Shaping a minibinder against a flavobacterial M15A peptidase domain

The target is a peptidase M15A C-terminal domain-containing protein from Flavobacteriia, possibly a single domain of it: MPKKYKYFSENDFAKSKIILVPCSIKDMRPSTLERLDEAREYAGIPFKVTCGARSLEHELSKGRDGTTSHLVDHDKEILCKAVDLKLSNSSKRMIALRALLRAGFSRIGVYSWGLHVDDDENKPQNVMWYGGY

The starting design is an 89-residue minibinder: QEVLGYRAKVDKNFELRIYRVTAGGAELISDKKEEYELVRLLAEKADKEELEDLIELLQDTQRDHPNVSDEANDKAVEMINFAHELLNQ

Backbone model:
Amino acid sequence: MPKKYKYFSENDFAKSKIILVPCSIKDMRPSTLERLDEAREYAGIPFKVTCGARSLEHELSKGRDGTTSHLVDHDKEILCKAVDLKLSNSSKRMIALRALLRAGFSRIGVYSWGLHVDDDENKPQNVMWYGGY
Amino acid sequence: QEVLGYRAKVDKNFELRIYRVTAGGAELISDKKEEYELVRLLAEKADKEELEDLIELLQDTQRDHPNVSDEANDKAVEMINFAHELLNQ
């Protein structure tokens, strides 16, 4: 069944800078998007997705090993567990951060462009790193 | 041999290695250089897409190893920021 979200649709994922092959909201793990939708509700400000899913083919073409939290691989039933959000304003980053934590995300990267967030169970939990640009 | 491109690799301590890719394989072309010099080398030898790929690699490595020392993470931040600066010249 198609999953509907209050704040996110196909248009939020169709033009990701990182994805050379078009990807879809269907490449996102539903539980991750449900959590993101809750976070968006708590935040009360728009979340602009700049990266969602990356295909295994894309990752392999870049010489990578297919372990990114952004990975989608339908053959192995792996759906993307991560989003990058454009939030280039300090106050907006704080508002989003509080909302993302409230919704249950426990892996956050803070960058000058915004936030990376994921709920990937296979990586260290309860962490926040800083990344510059 | 025809150069097909350049590939960067980084470890969890953010030590950067750069390889030249040809039909015969990948040849390490970075040697005992500071990471700043290696980023500049990539920017001079490779196209902008490969420099963007370096930024993505560094960010993915931060995400995989969020508990490294601040000193190690600062190396990643400096490389990311310098690569970004070179892309916007």

The site has a charged side, formed by the target's R54, K62 and R64, and an aromatic side, formed by Y111, W129, Y130 and Y133. The binder's second helix presents acidic residues to the first and reaches toward the second, while its third helix lies along target residues 130 to 133. All structures and outcomes here are computed, and none has been measured. Each step is compared with the reference, the best design so far. Swaps always name binder residues.

The first step is N73T/I80W/N81E, all in the third helix. N73 and N81 hydrogen-bond to the backbone of the target's Y130 and Y133 respectively, and I80 rests against Y133. Predicted binding is far weaker, and no reliable complex emerges. Lost backbone bonds or the bulk of tryptophan could be responsible.

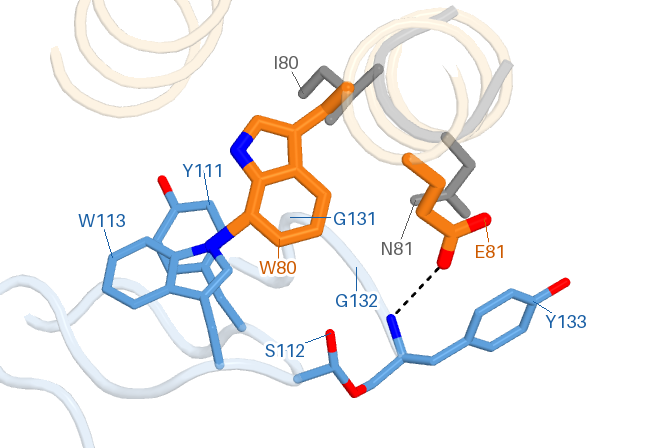
I80W and N81E near the target's Y111 and Y133, with old side chains gray, new ones orange and target residues blue. Only one of the repeated predictions is pictured each time, with dashes for its possible hydrogen bonds; a bond that most other predictions lack is treated as absent in the text.

Next, I80M changes only the isoleucine that lies on the target's Y133. Computed binding goes up, and this variant becomes the reference. The methionine settles against the target's Y111, G131 and G132, probably because a flexible, unbranched chain can follow the flat surface that glycines offer. The binder's Q62 also gains contact with W129, although Q59 and D70 lose hydrogen bonds.

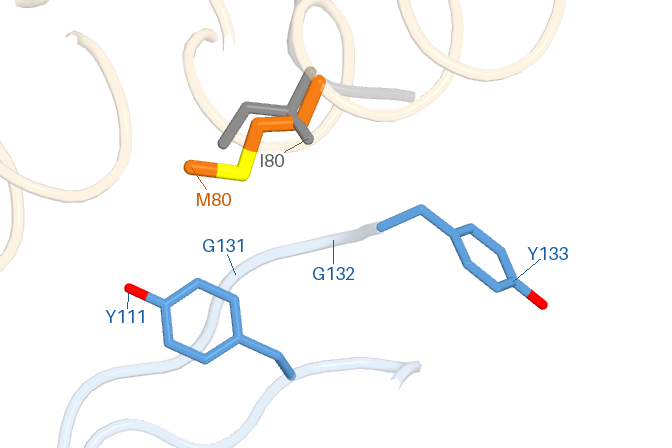
I80M with the target's Y111, G131, G132 and Y133.

D70Y replaces a third-helix aspartate that now only grazes the target's Y130. Predicted binding is essentially unchanged, so the aspartate stays. The new ring does lie against Y130, showing that an added contact need not bring a gain.

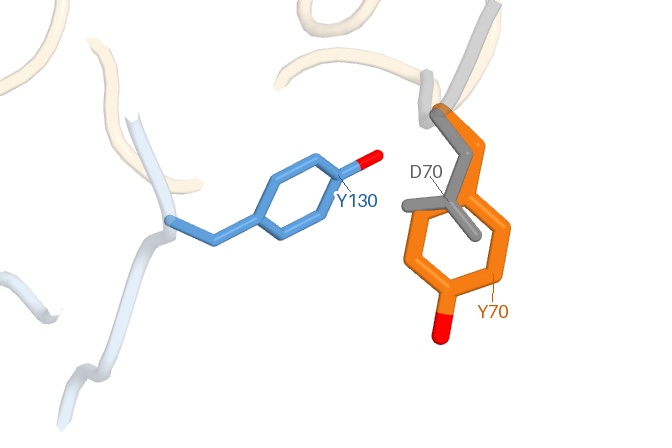
D70Y beside the target's Y130.

Q62E/R63F/D74E alters both contact helices. Q62 hydrogen-bonds to the target's Y111 and the Y130 backbone, and D74 to Y130. R63 lies against H116 and W129, bonds to H70 and H116, and forms a salt bridge with D84. Computed binding drops sharply, leaving no trustworthy pose. Phenylalanine cannot make polar side-chain bonds and glutamate lacks glutamine's donor group, but their effects cannot be separated.

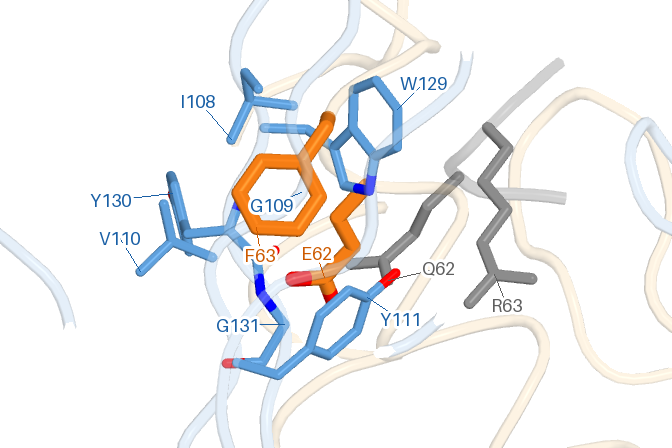
R63F and Q62E, laid onto the reference pose, near the target's Y111, W129 and Y130.

Q62I/D70V/V77H swaps the same glutamine, the aspartate at the edge of Y130, and a valine that sits on the target's Y130 and G131. Predicted binding is much weaker, with no dependable placement of the binder. Isoleucine cannot keep the glutamine's hydrogen bonds, and histidine may be too large for the valine's place.

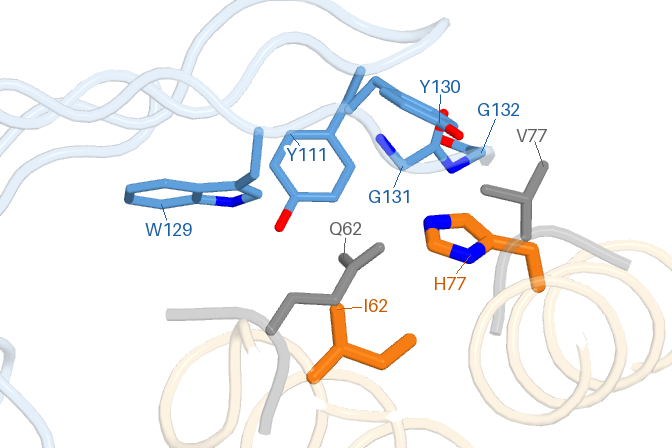
Q62I and V77H, laid onto the reference pose, near the target's Y111, Y130 and G131.

L38G/R63E pairs a first-helix leucine that has no lasting target contact with the arginine bridging to the target's D84. Computed binding rises, and both swaps enter the reference. E63 keeps the contacts with H116 and W129 and the backbone bond to R107, while the binder's Q59 gains a hydrogen bond to W113. Reversing the charge may relieve repulsion from the target's R54, but it also puts an acid near D84. The contacts thus explain the gain only partly, and L38G may contribute.

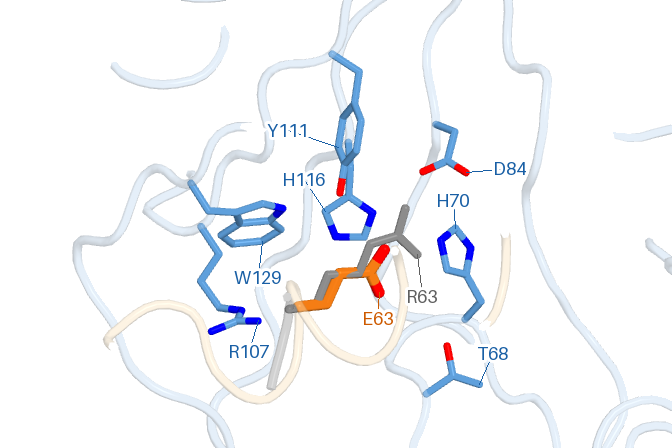
R63E among the target's H70, D84, R107, H116 and W129.

In Q62L/P66I, the glutamine bonded to the target's Y111 and Y130 changes along with a loop proline nestled against P124, V127 and W129. Predicted binding is far weaker. L62 still touches W129 but makes neither hydrogen bond, I66 misses P124, and the binder's N73 loses its bond to Y130. Greasier side chains seem a poor substitute for specific bonds and a rigid turn.

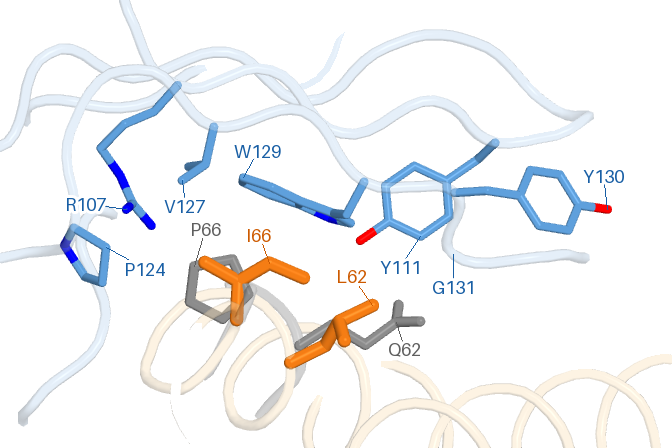
Q62L and P66I with the target's Y111, P124, V127 and W129.

N73E acts alone on the asparagine that touches the target's Y130 and bonds to its backbone. Computed binding goes down. The glutamate hardly reaches Y130, and the neighbouring D74 loses its bond to that residue too. A likely reason is that a carboxylate cannot donate a hydrogen bond as the amide can.

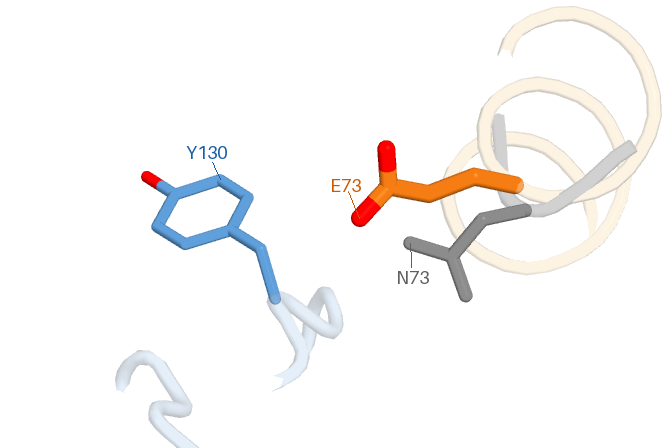
N73E next to the target's Y130.

E15N/A23E/F82L changes residues in the second strand, a loop and the third helix, none in steady contact with the target. Predicted binding is stronger, and all three are carried forward. The new residues also stay clear of the target. Elsewhere, the binder's R7 gains a bond to the S61 backbone and E56 a salt bridge to K17, while Q59 lets go of W113. The effect is presumably indirect and cannot be assigned to one swap.

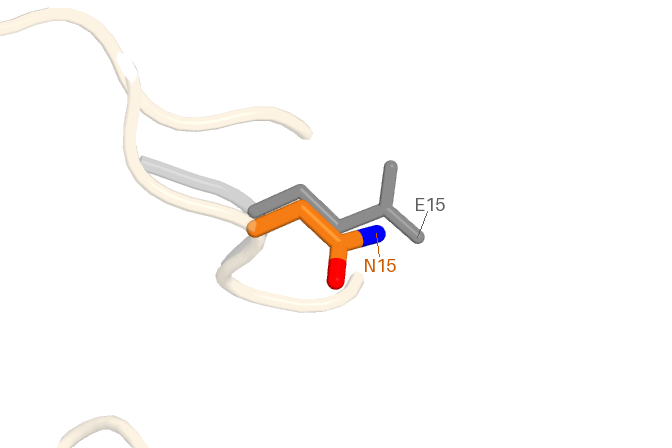
E15N, with no target residue close enough to draw.

R7K/N73D swaps two residues that bond to target backbone, the first-strand R7 at S61 and N73 at Y130. Computed binding falls steeply. K7 merely brushes K62, D73 has no steady contact, and D74 again loses Y130. This fits the need for a donor at 73, though the lysine may share the cost.

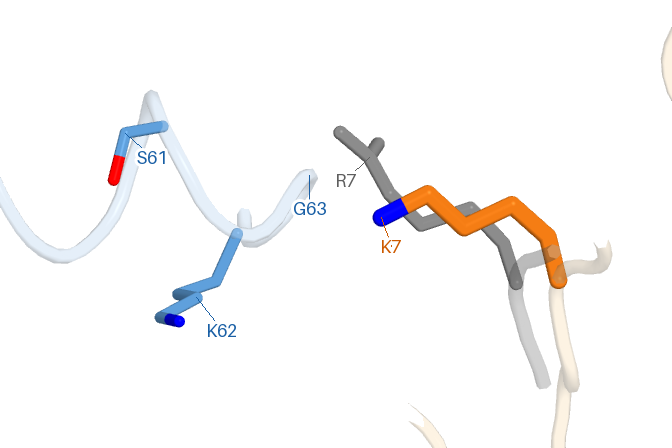
R7K near the target's S61, K62 and G63.

R7K/D60Q/N81P combines that arginine swap with changes to D60, which pairs with the target's R54, and N81, which bonds to the Y133 backbone. Predicted binding is much weaker, and no convincing complex forms. The salt bridge is no longer possible, and proline probably distorts the third helix.

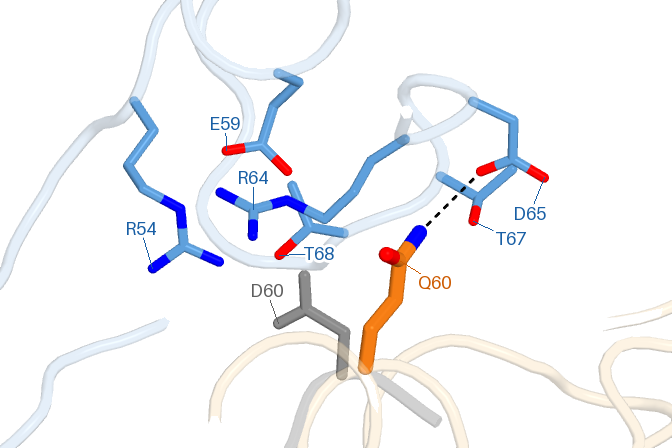
D60Q near the target's R54, E59 and R64.

D47S/D64N concerns a loop aspartate without steady contacts and a second-helix aspartate paired with the target's K123. Computed binding holds about level, and the reference stands. N64 hydrogen-bonds to T67 and K123, which may make up for the salt bridge.

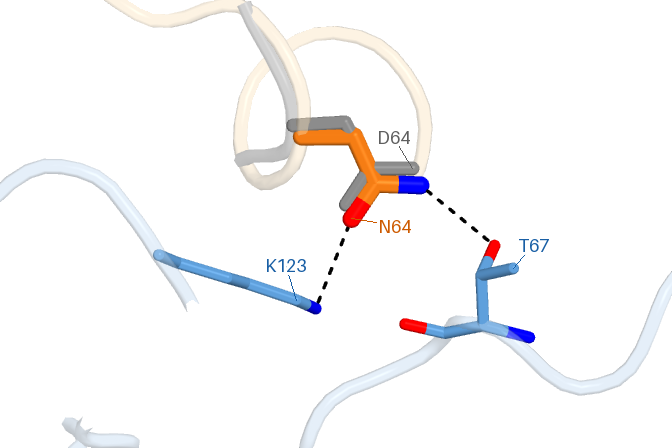
D64N with the target's T67 and K123.

In A46Y/E56Q/Q62L, the loop residue A46 has no steady target partner, E56 forms salt bridges with the target's K17, R54 and R64, and Q62 bonds to Y111 and Y130. Predicted binding weakens. Q56 retains only its contact with R54, and L62 only that with W129. Either loss of polar interactions could account for the decline.

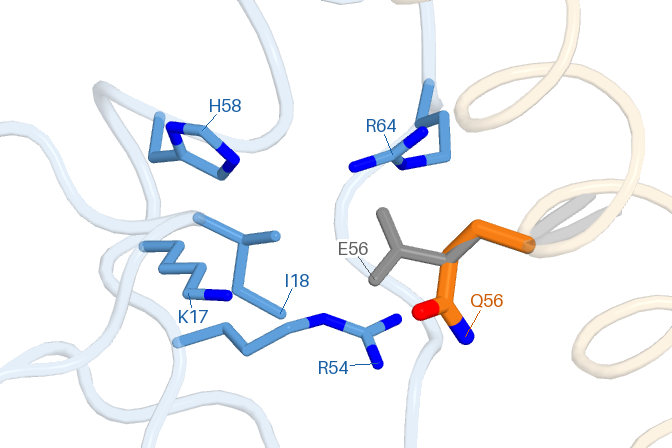
E56Q among the target's K17, R54 and R64.

D53R/M80Y/N81L replaces the aspartate paired with the target's K62 and R64, the methionine on the glycines, and the asparagine bonded to Y133. Computed binding goes far down, with no credible pose. Arginine would face positive charges, tyrosine may crowd the glycines, and leucine has no polar side chain.

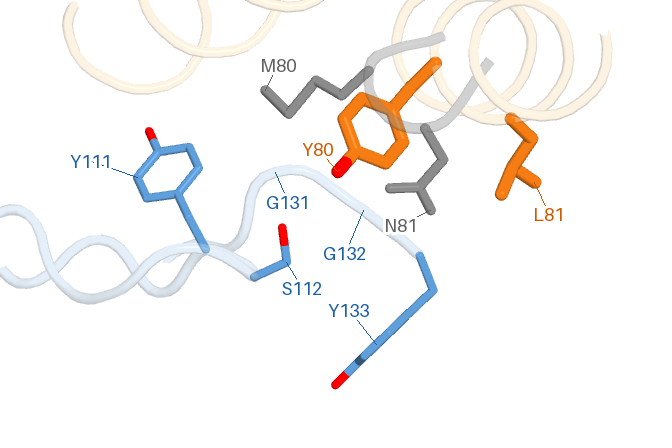
M80Y and N81L near the target's Y111, G131, G132 and Y133.

N67D/M80L changes a loop asparagine that skims the target's P124 and V127, and the methionine spanning Y111, G131 and G132. Predicted binding is far weaker. D67 makes no steady contact, and L80 reaches only G131. The branched leucine seems to lack methionine's reach, although the added charge at 67 may also matter.

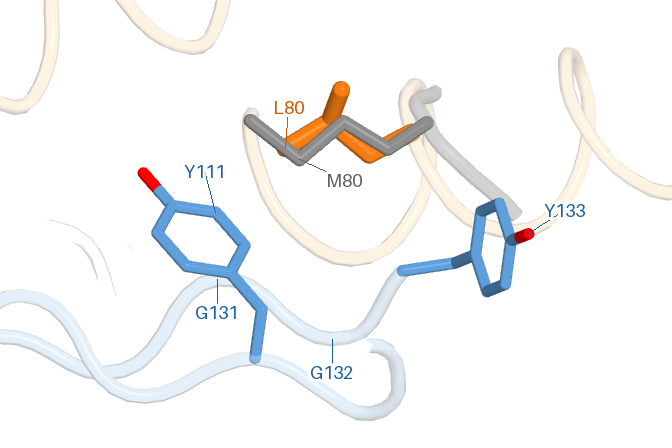
M80L with the target's Y111, G131 and G132.

R7W/N73Y places aromatic rings where the binder bonds to the backbone of the target's S61 and Y130. Computed binding declines. W7 leans on K62 and G63, and Y73 preserves both the bond and the contact with Y130. However, the binder's Q62 and D74 lose their bonds to Y130, suggesting that the larger rings shift the interface, and new bonds from E56, Q59 and D60 do not compensate.

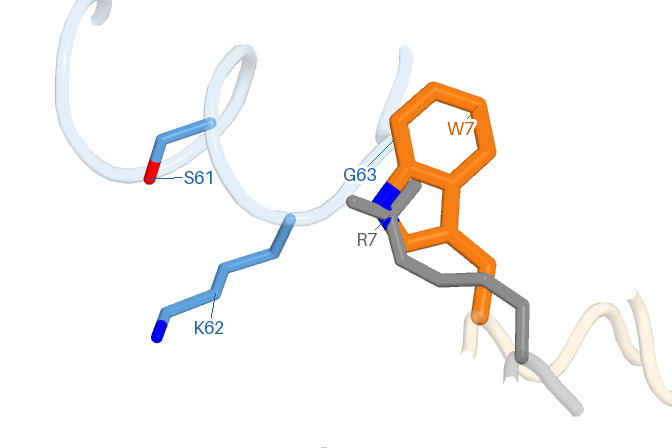
R7W beside the target's S61, K62 and G63.

D53Q/Q62M/E63K alters the second helix, where D53 pairs with the target's K62 and R64, Q62 bonds to Y111 and Y130, and E63 bonds to H116. Predicted binding is much weaker, and the binder finds no reliable position. Lost salt bridges and hydrogen bonds are plausible causes. Positive charge at 63 is unlikely to explain it alone, since arginine there allowed a complex.

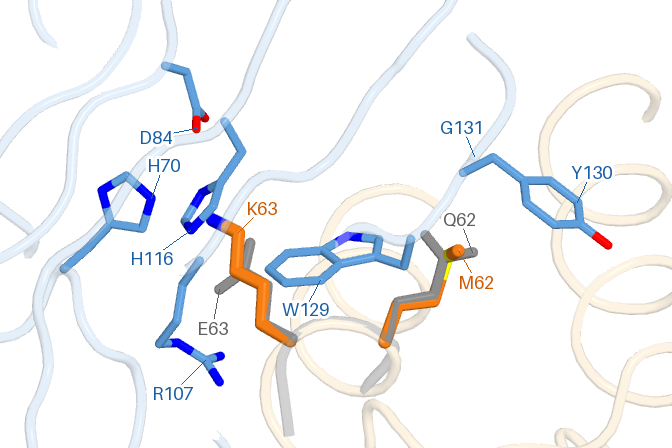
E63K and Q62M, laid onto the reference pose, near the target's H116, W129 and Y130.

The best design overall carries E15N/A23E/L38G/R63E/I80M/F82L. Its predicted binding is far stronger than that of the start, and its interface is modelled with confidence.

Its sequence is: QEVLGYRAKVDKNFNLRIYRVTEGGAELISDKKEEYEGVRLLAEKADKEELEDLIELLQDTQEDHPNVSDEANDKAVEMMNLAHELLNQ

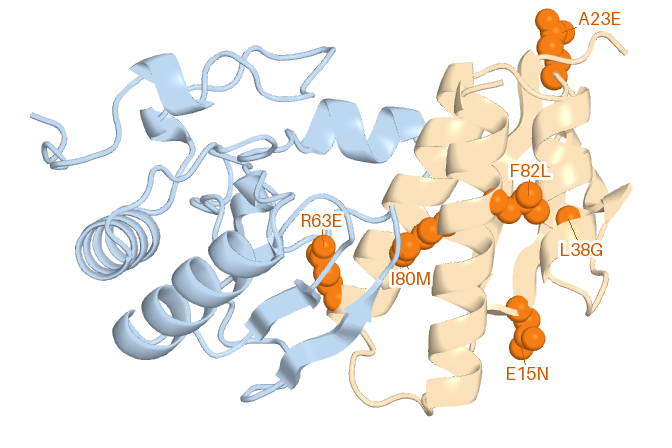
The final complex, with the target pale blue, the binder pale orange and side chains that differ from the start as orange spheres.

The predictions favor a binder that meets the target's K17, R54, K62 and R64 with acids at positions 49, 53, 56 and 60. On the aromatic side, they favor amides at 62, 73 and 81 for hydrogen bonds to the target backbone, glutamate at 63 beside H116, proline at 66, a compact valine at 77 and a flexible methionine at 80. Positions 64 and 70 appear more tolerant.

They disfavor acids at 73, branched or aromatic residues at 80, any tested replacement of Q62 or N81, and removal of negative charge at 53, 56 or 60. The clearest evidence is for M80 and N73, each tested by a single swap, while the other preferences are inferred from combined swaps and modelled contacts.